Target, a BTB domain-containing protein from the Fusarium fujikuroi species complex: MAGRYYNTDYLSDITVTCEGQVFMAHRIILSAHSKCFAKMLNGNWKESSEGNVEIKDFDPGVVDAMLRFIYSFEYDNTQGTPPMILDAHMYQIADKYDIAALKTESKKKFELSIANGWATDDFPVAANLVYVSTPSEDRGLRDLVVEIARKNIDQLVSKDGFCELTRETPDFSADLISFLCGKDFEHGKSYPSASN

Starting nanobody: QVQLVESGGGLVQAGGSLRLSCTASGYEFEFNVMAWYRQAPGKERELVAAIIGDDITLYADSVKGRFTISRDNTKNTVSLQMDSLKPEDTAVYYCNAIHIEWEEPGMNDFWGQGTQVTVSS

The two are predicted to dock like this:
Amino acid sequence: MAGRYYNTDYLSDITVTCEGQVFMAHRIILSAHSKCFAKMLNGNWKESSEGNVEIKDFDPGVVDAMLRFIYSFEYDNTQGTPPMILDAHMYQIADKYDIAALKTESKKKFELSIANGWATDDFPVAANLVYVSTPSEDRGLRDLVVEIARKNIDQLVSKDGFCELTRETPDFSADLISFLCGKDFEHGKSYPSASN
Amino acid sequence: QVQLVESGGGLVQAGGSLRLSCTASGYEFEFNVMAWYRQAPGKERELVAAIIGDDITLYADSVKGRFTISRDNTKNTVSLQMDSLKPEDTAVYYCNAIHIEWEEPGMNDFWGQGTQVTVSS
Repeated sequence: MAGRYYNTDYLSDITVTCEGQVFMAHRIILSAHSKCFAKMLNGNWKESSEGNVEIKDFDPGVVDAMLRFIYSFEYDNTQGTPPMILDAHMYQIADKYDIAALKTESKKKFELSIANGWATDDFPVAANLVYVSTPSEDRGLRDLVVEIARKNIDQLVSKDGFCELTRETPDFSADLISFLCGKDFEHGKSYPSASN
Repeated sequence: QVQLVESGGGLVQAGGSLRLSCTASGYEFEFNVMAWYRQAPGKERELVAAIIGDDITLYADSVKGRFTISRDNTKNTVSLQMDSLKPEDTAVYYCNAIHIEWEEPGMNDFWGQGTQVTVSS
């Protein structure tokens, strides 16, 4: 039912473009899912009919998956791009456009993807992506990455890709050390303070 | 059964004002979006104004500064105050409401039957 409006001309009043690819969209649907779009579209209305949102910092596949989620409440991470890498990009685009439901769904998918694939060469790539695309105060994906690395550290230290991750991504390495040495290993827990 | 009932349309001279009202019935939840669309003869239906939640509003450029959308959740009503009306505002105005269901994902849209607004020179 909801997906019937996806990329359709019916009542479309805005386009989303990415690297020349054009998606037909609806201001009120984008705005219902995103305060960022709501504010952007309120301030950027064009008289007479056509507006456009150009997205330059994500690939068309990520933009398409975002729009499918907005219209159908799901995206498919099983085609093309490795699942954990797509899920991290989906978290990033959800954060940029303040799409809370997508941020939650992409985190859920990311957790499953790394649980299934931490031993693959995709994991160090996804971990680096998480750390370069999120601020340090956003623990959503960072804590998941570090916890799976802590749990499986004995196997991971023998993998060249993981070792490269630890050298190239200092904030990941700092977090990993803290998790390996912390008293609480539950997600979202702060580390013990020195004053204790 | 969700029903949207518009009222307040009519004939008015250019420069005048009208207030459209739309009352929703037959449901137990608040809509995520309530909106007004319009369709003039020979033209496609277009968004005029929308209110998302309680306080985020969107307006078409052609009505910005002249029209004000508001909603009263206690009466399940959305209103469109239309000031400084122009002949170009002549159209059938449709109430629209959107409910987003998160637990079994879906988006349902509901439409009224429309009310005629005619602005004479």

The site is largely helical, taking in the target's A2, Y5, R27 to H33 and A38, with L11 and F73 on loops. All three nanobody CDRs and part of the framework meet it. Residues are numbered sequentially along each chain, not by an antibody scheme. Every structure and binding effect here comes from calculation rather than experiment. Each variant carries replacements in the parent sequence, meaning the best nanobody so far, and is compared with it.

In CDR3, M107 rests on the target's A2 and I29, while D109 salt-bridges to its R4 and hydrogen-bonds to its Y5. Does binding get worse or better with M107→Q and D109→E?

Result: Worse, by prediction. No reliable pose emerges. A more polar residue at 107 or a longer acid at 109 could be responsible.

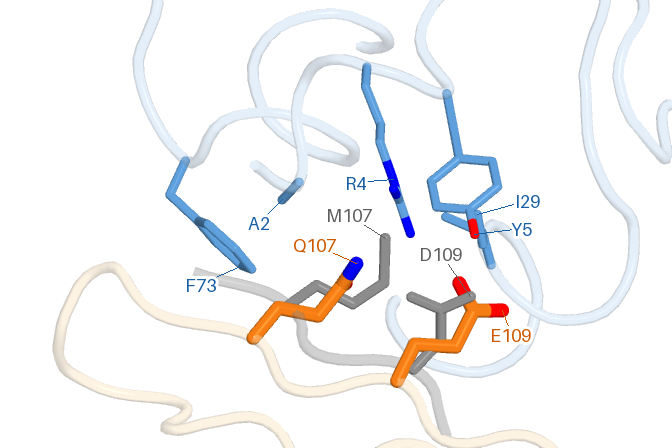
M107→Q and D109→E near target A2, R4, Y5 and I29, with old side chains gray, new ones orange and target residues blue. Only one of the repeated predictions is pictured each time, with dashes for its possible hydrogen bonds; the text counts only contacts that most of the models share.

CDR3's I98 lies against target I28. How would you characterise the effect of I98→V?

Result: Very unfavourable: predicted binding suffers badly, and the nanobody cannot be placed confidently. Valine is one carbon shorter, which suggests this hydrophobic contact needs the reach.

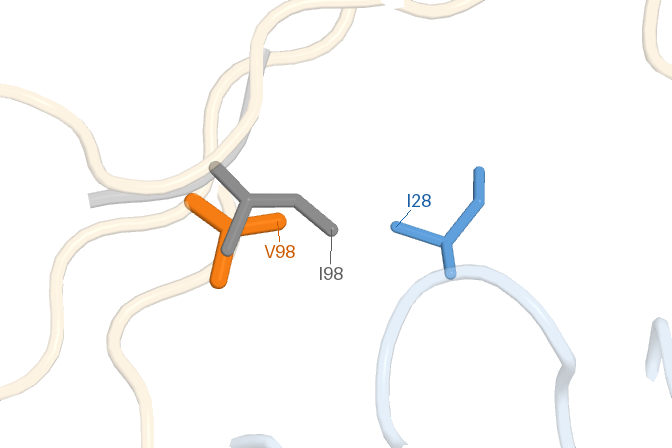
I98→V beside target I28.

G106 in CDR3 only grazes target F73. Which direction does affinity move with G106→T?

Result: Sharply upward in the prediction, and this becomes the parent sequence. T106 still just grazes F73, but neighbouring M107 gains a contact with target Y71. Replacing flexible glycine may steady the loop.

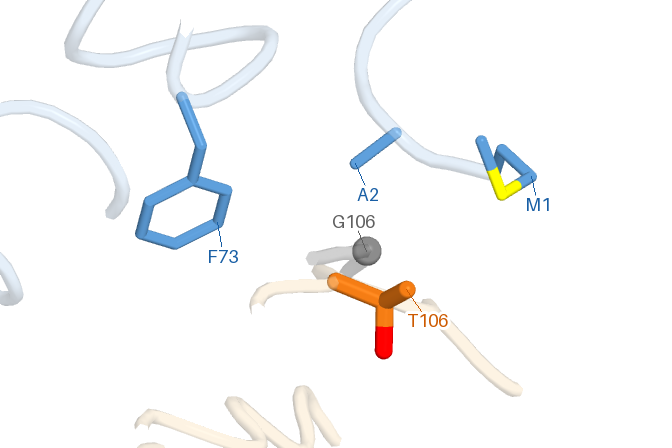
G106→T with target M1, A2 and F73.

In CDR2, I52 touches target S31, and L58 touches target R27, I28 and N42. Is binding worse or better with I52→L and L58→Y?

Result: Worse, as modelled. L52 keeps its contact, but Y58 loses I28, and the nanobody's T57 loses a backbone hydrogen bond to N42. The ring may fit poorly, though neither replacement is tested alone.

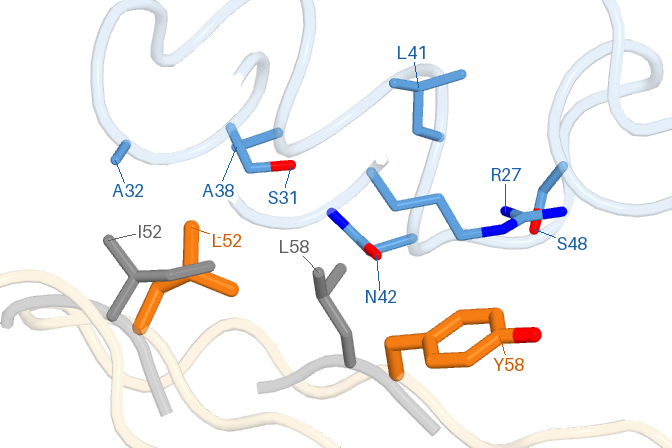
I52→L and L58→Y among target R27, S31, L41 and N42.

CDR2's T57 makes that backbone bond to target N42, and CDR3's P105 leans on target F73. What is the effect of T57→K with P105→V?

Result: Unfavourable: computed binding suffers. V105 still meets F73, but K57 scarcely reaches N42. The lost bond or the loss of proline's rigidity may be the cost.

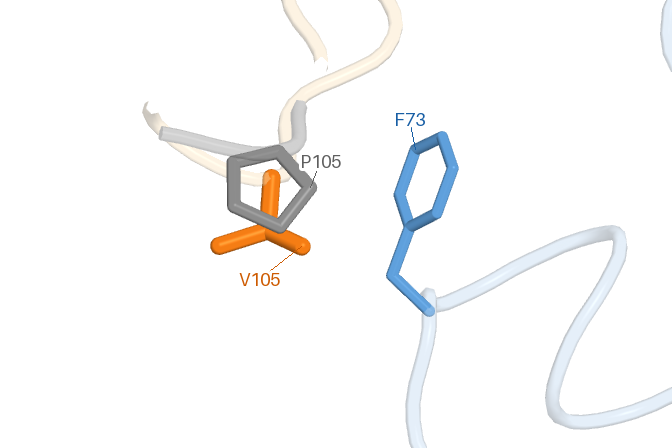
P105→V beside target F73.

I100 in CDR3 sits against target H33 and F73. Which way does affinity move when I100→L joins T57→D, at the residue bonded to target N42?

Result: Steeply downward, by prediction. D57 loses the bond and L100 keeps only H33. The nanobody's W102, M107 and D109 also lose contacts, so leucine's different branching may unsettle CDR3.

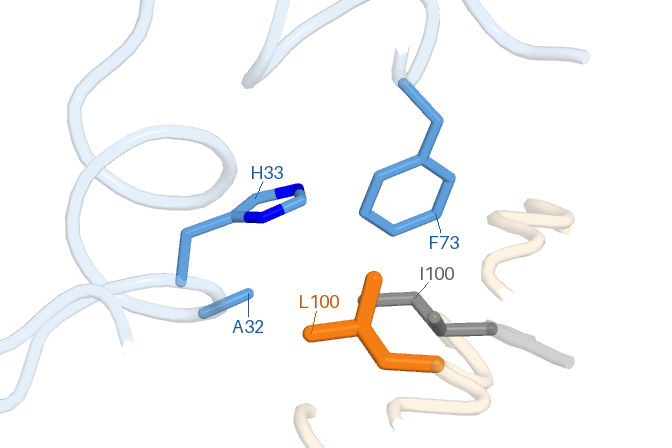
I100→L with target A32, H33 and F73.

CDR1's V33 touches target I28 and A32, and CDR3's W102 touches target F73 and A101. Does binding get worse or better with V33→A and W102→Y?

Result: Better, as predicted, and both enter the parent sequence. Y102 keeps both partners, while A33 keeps I28. The nanobody's A50 now reaches I28 and its M107 reaches target H33, although Y37 and L47 leave I28 and T57 loses its bond. Smaller side chains may let the surfaces settle differently.

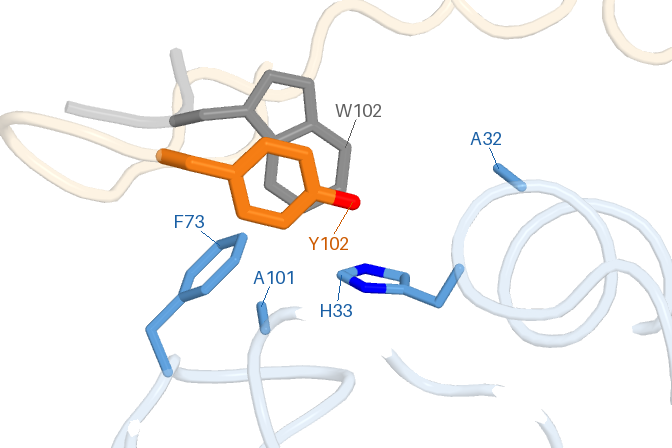
W102→Y with target A32, H33, F73 and A101.

N32 in CDR1 just brushes target A32. How would you characterise N32→Y?

Result: Unfavourable: modelled binding weakens. The tyrosine finds no lasting partner. CDR2 gains contacts with target I28 and A32, but CDR3 loses some with target F73, H33 and Y5, suggesting an indirect disturbance.

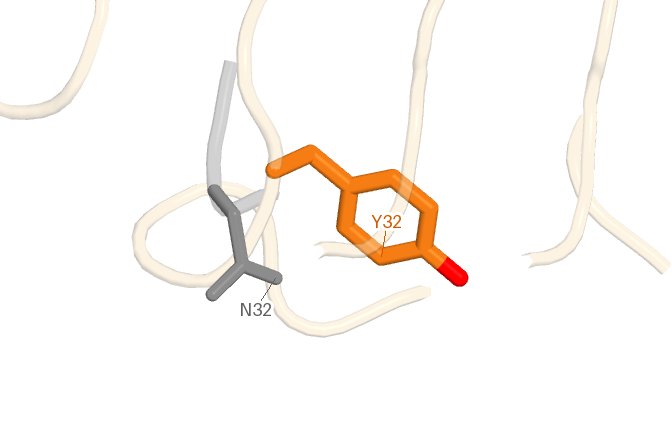
An overlay of N32→Y, with no target residue near enough to draw.

Where does affinity go if the same lightly touching residue takes N32→L?

Result: Downward, by prediction. Leucine also makes no steady contact, and gains in CDR2 come with losses, including the nanobody's Y102 leaving target A101. Asparagine may support the loop's shape in a way neither larger residue does.

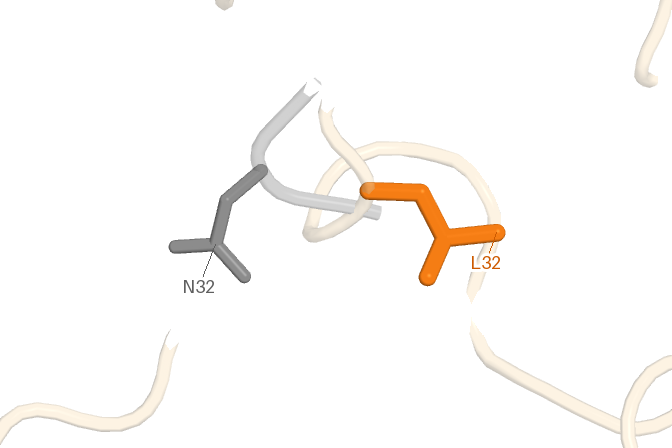
An overlay of N32→L, with no target residue near enough to draw.

CDR2's I56 rests on target A38 and N42, and I98 on target I28. Is binding worse or better with I56→T and I98→R?

Result: Much worse in the prediction, with no dependable pose. Both replace hydrophobic side chains with polar ones, and a charge beside I28 is plausibly costly.

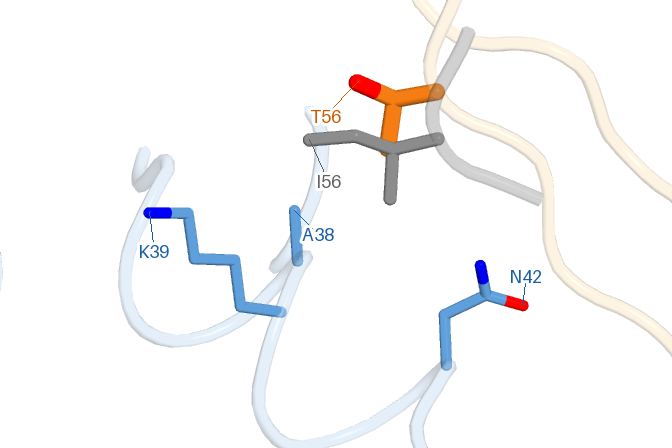
I56→T with target A38, K39 and N42.

T57 now only skims target N42. What is the effect of T57→P?

Result: Neutral: predicted binding is about the same, and the parent sequence stays. Proline skims N42 too, so little seems to depend on this side chain. The nanobody's Y102 gains a hydrogen bond to target H33, while M107 and D109 lose some packing.

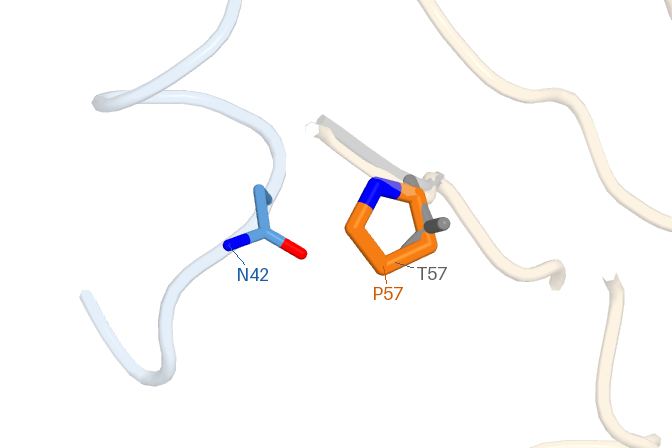
T57→P beside target N42.

Y102 lies on target F73 and A101, while T57 hardly meets the target. Which direction does affinity move with T57→S and Y102→T?

Result: Downward, as computed. S57 remains marginal, and T102 has no steady contact. Since position 57 tolerates proline, losing the aromatic ring is the likelier cause.

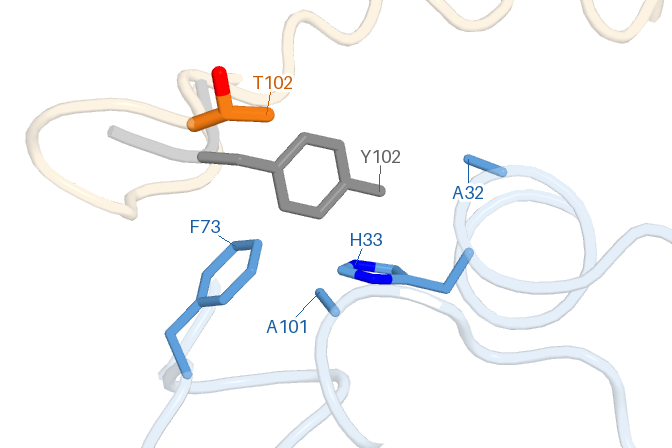
Y102→T with target A32, H33, F73 and A101.

In CDR2, A50 touches target I28, and I56 touches target A38 and N42. Does binding get worse or better with A50→D and I56→L?

Result: Far worse, by prediction, and no trustworthy pose is found. An acid pressed against I28 would be hard to accommodate, though leucine may contribute.

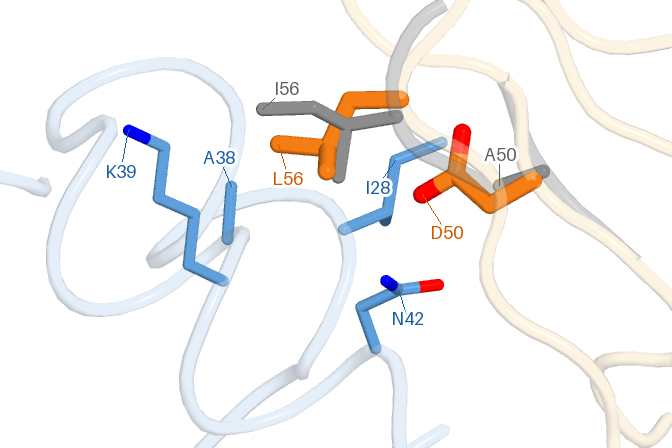
An overlay of A50→D and I56→L near target I28, A38, K39 and N42.

A33 touches target I28, and D109 both hydrogen-bonds to and rests on target Y5. How would you characterise A33→V with D109→E?

Result: Strongly unfavourable: modelled binding drops greatly. V33 regains target A32 and the nanobody's Y37 returns to I28, but A50 loses I28. E109 keeps the hydrogen bond without the packing. Either added bulk could spoil the fit.

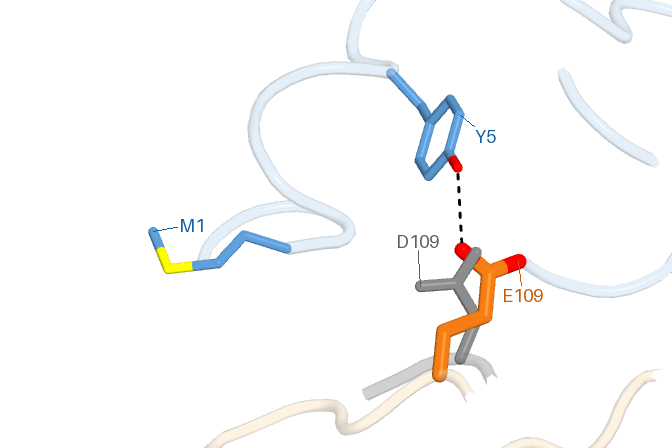
D109→E with target M1 and Y5.

A50 meets target I28, and L58 meets target R27, L41 and N42. Which way does affinity move with A50→L and L58→F?

Result: Far downward in the prediction. The pose shifts, leaving L50 without a steady partner and F58 on target L11, while CDR3 loses target Y5 and A101. The larger pair probably cannot fit the original arrangement.

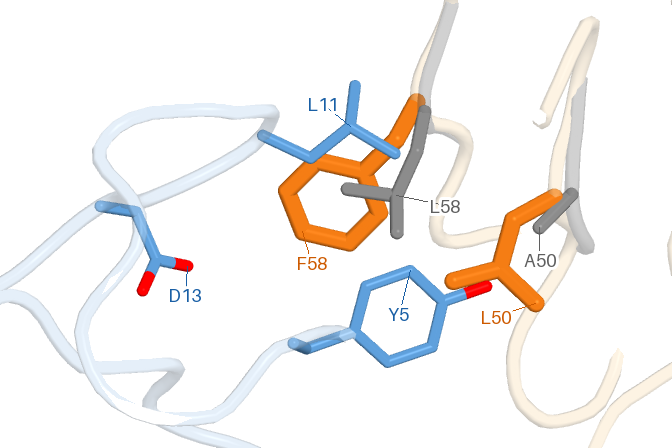
An overlay of A50→L and L58→F with target Y5, L11 and D13.

I100 contacts target A32, H33 and F73, and D109 bonds to target Y5. Is binding worse or better with I100→F and D109→L?

Result: Neither, as predicted, so neither is kept. F100 holds all three partners, and L109 trades the hydrogen bond for packing on target A2 and Y5. The nanobody's Y102 gains target H33 and F69. New contacts may offset the lost bond.

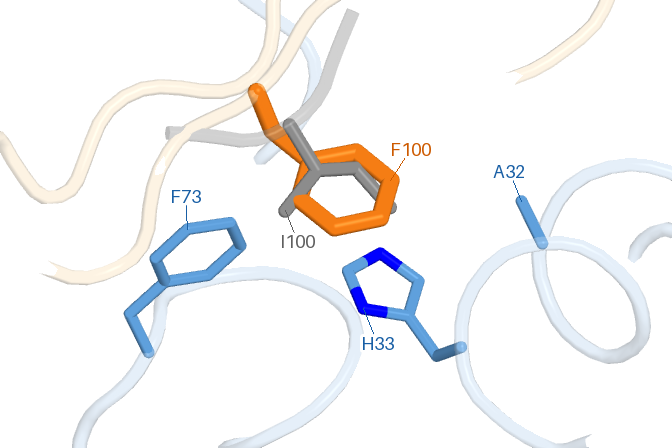
I100→F with target A32, H33 and F73.

I98 rests on target I28, and P105 on target F73. What is the effect of I98→L with P105→R?

Result: Favourable: predicted binding improves, and both join the parent sequence. L98 moves onto target I29. R105 still lies on F73, hydrogen-bonds to its backbone and salt-bridges to target E105, while the nanobody's Y102 bonds to target H33. Arginine's long stem and charged tip seem to suit this spot, though the credit cannot be divided.

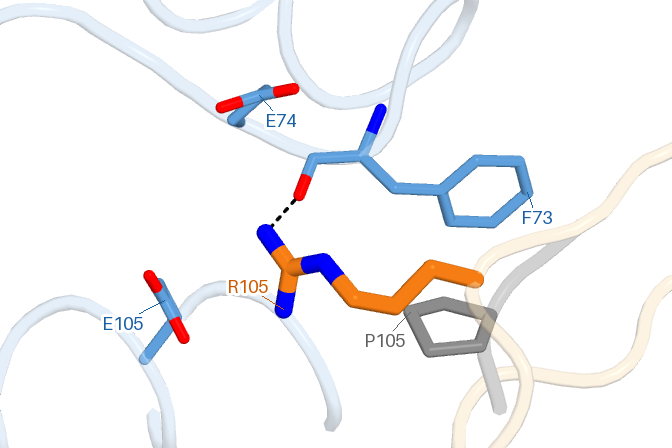
P105→R with target F73, E74 and E105.

T57 and T106 only graze target N42 and F73, respectively. Which direction does affinity move with T57→V and T106→S?

Result: Nowhere much; computed affinity stays put, as does the parent sequence. Both contacts remain faint, and serine may steady the loop much as threonine does.

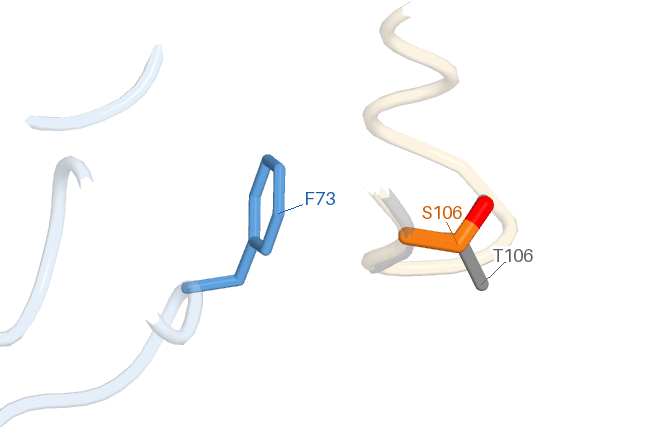
T106→S beside target F73.

The best design carries V33→A, I98→L, W102→Y, P105→R and G106→T. It is predicted to bind far better than the start, with a confidently modelled interface.

Final sequence: QVQLVESGGGLVQAGGSLRLSCTASGYEFEFNAMAWYRQAPGKERELVAAIIGDDITLYADSVKGRFTISRDNTKNTVSLQMDSLKPEDTAVYYCNALHIEYEERTMNDFWGQGTQVTVSS

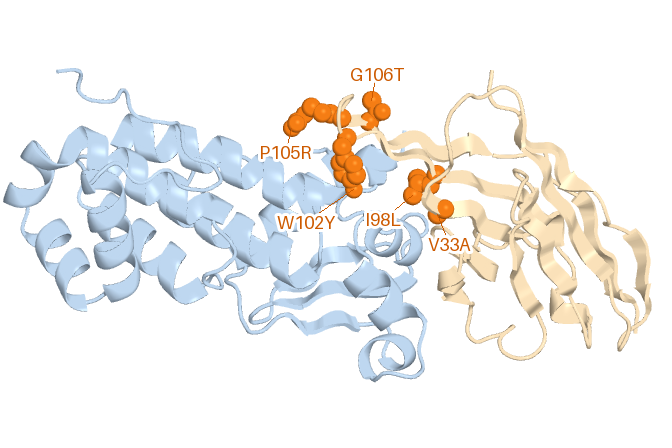
The whole final complex, with the target pale blue, the nanobody pale orange and side chains that differ from the start as orange spheres.

The predictions favor a close hydrophobic fit over the target's I28 and I29, with alanines at nanobody positions 33 and 50 and leucine or isoleucine at 98. CDR2's I52, I56 and L58 cover target S31, A38, R27 and L41, and framework Y37, R45 and W111 meet target L11.

Around the target's H33 and F73, they favor a CDR3 with isoleucine, or perhaps phenylalanine, at 100, an aromatic at 102 and methionine at 107. Arginine at 105 reaches the target's E105, and aspartate at 109 bonds to its Y5. Threonine at 106 is preferred to glycine despite hardly touching the target, while position 57 allows some variety.

The clearest things to avoid are valine at nanobody position 98 and bulky hydrophobic residues at 32. On the weaker evidence of paired replacements, the predictions also discourage charge at 50 or 98, added bulk at 50, aromatics at 58, leucine at 100, a small residue at 102 and glutamate at 109.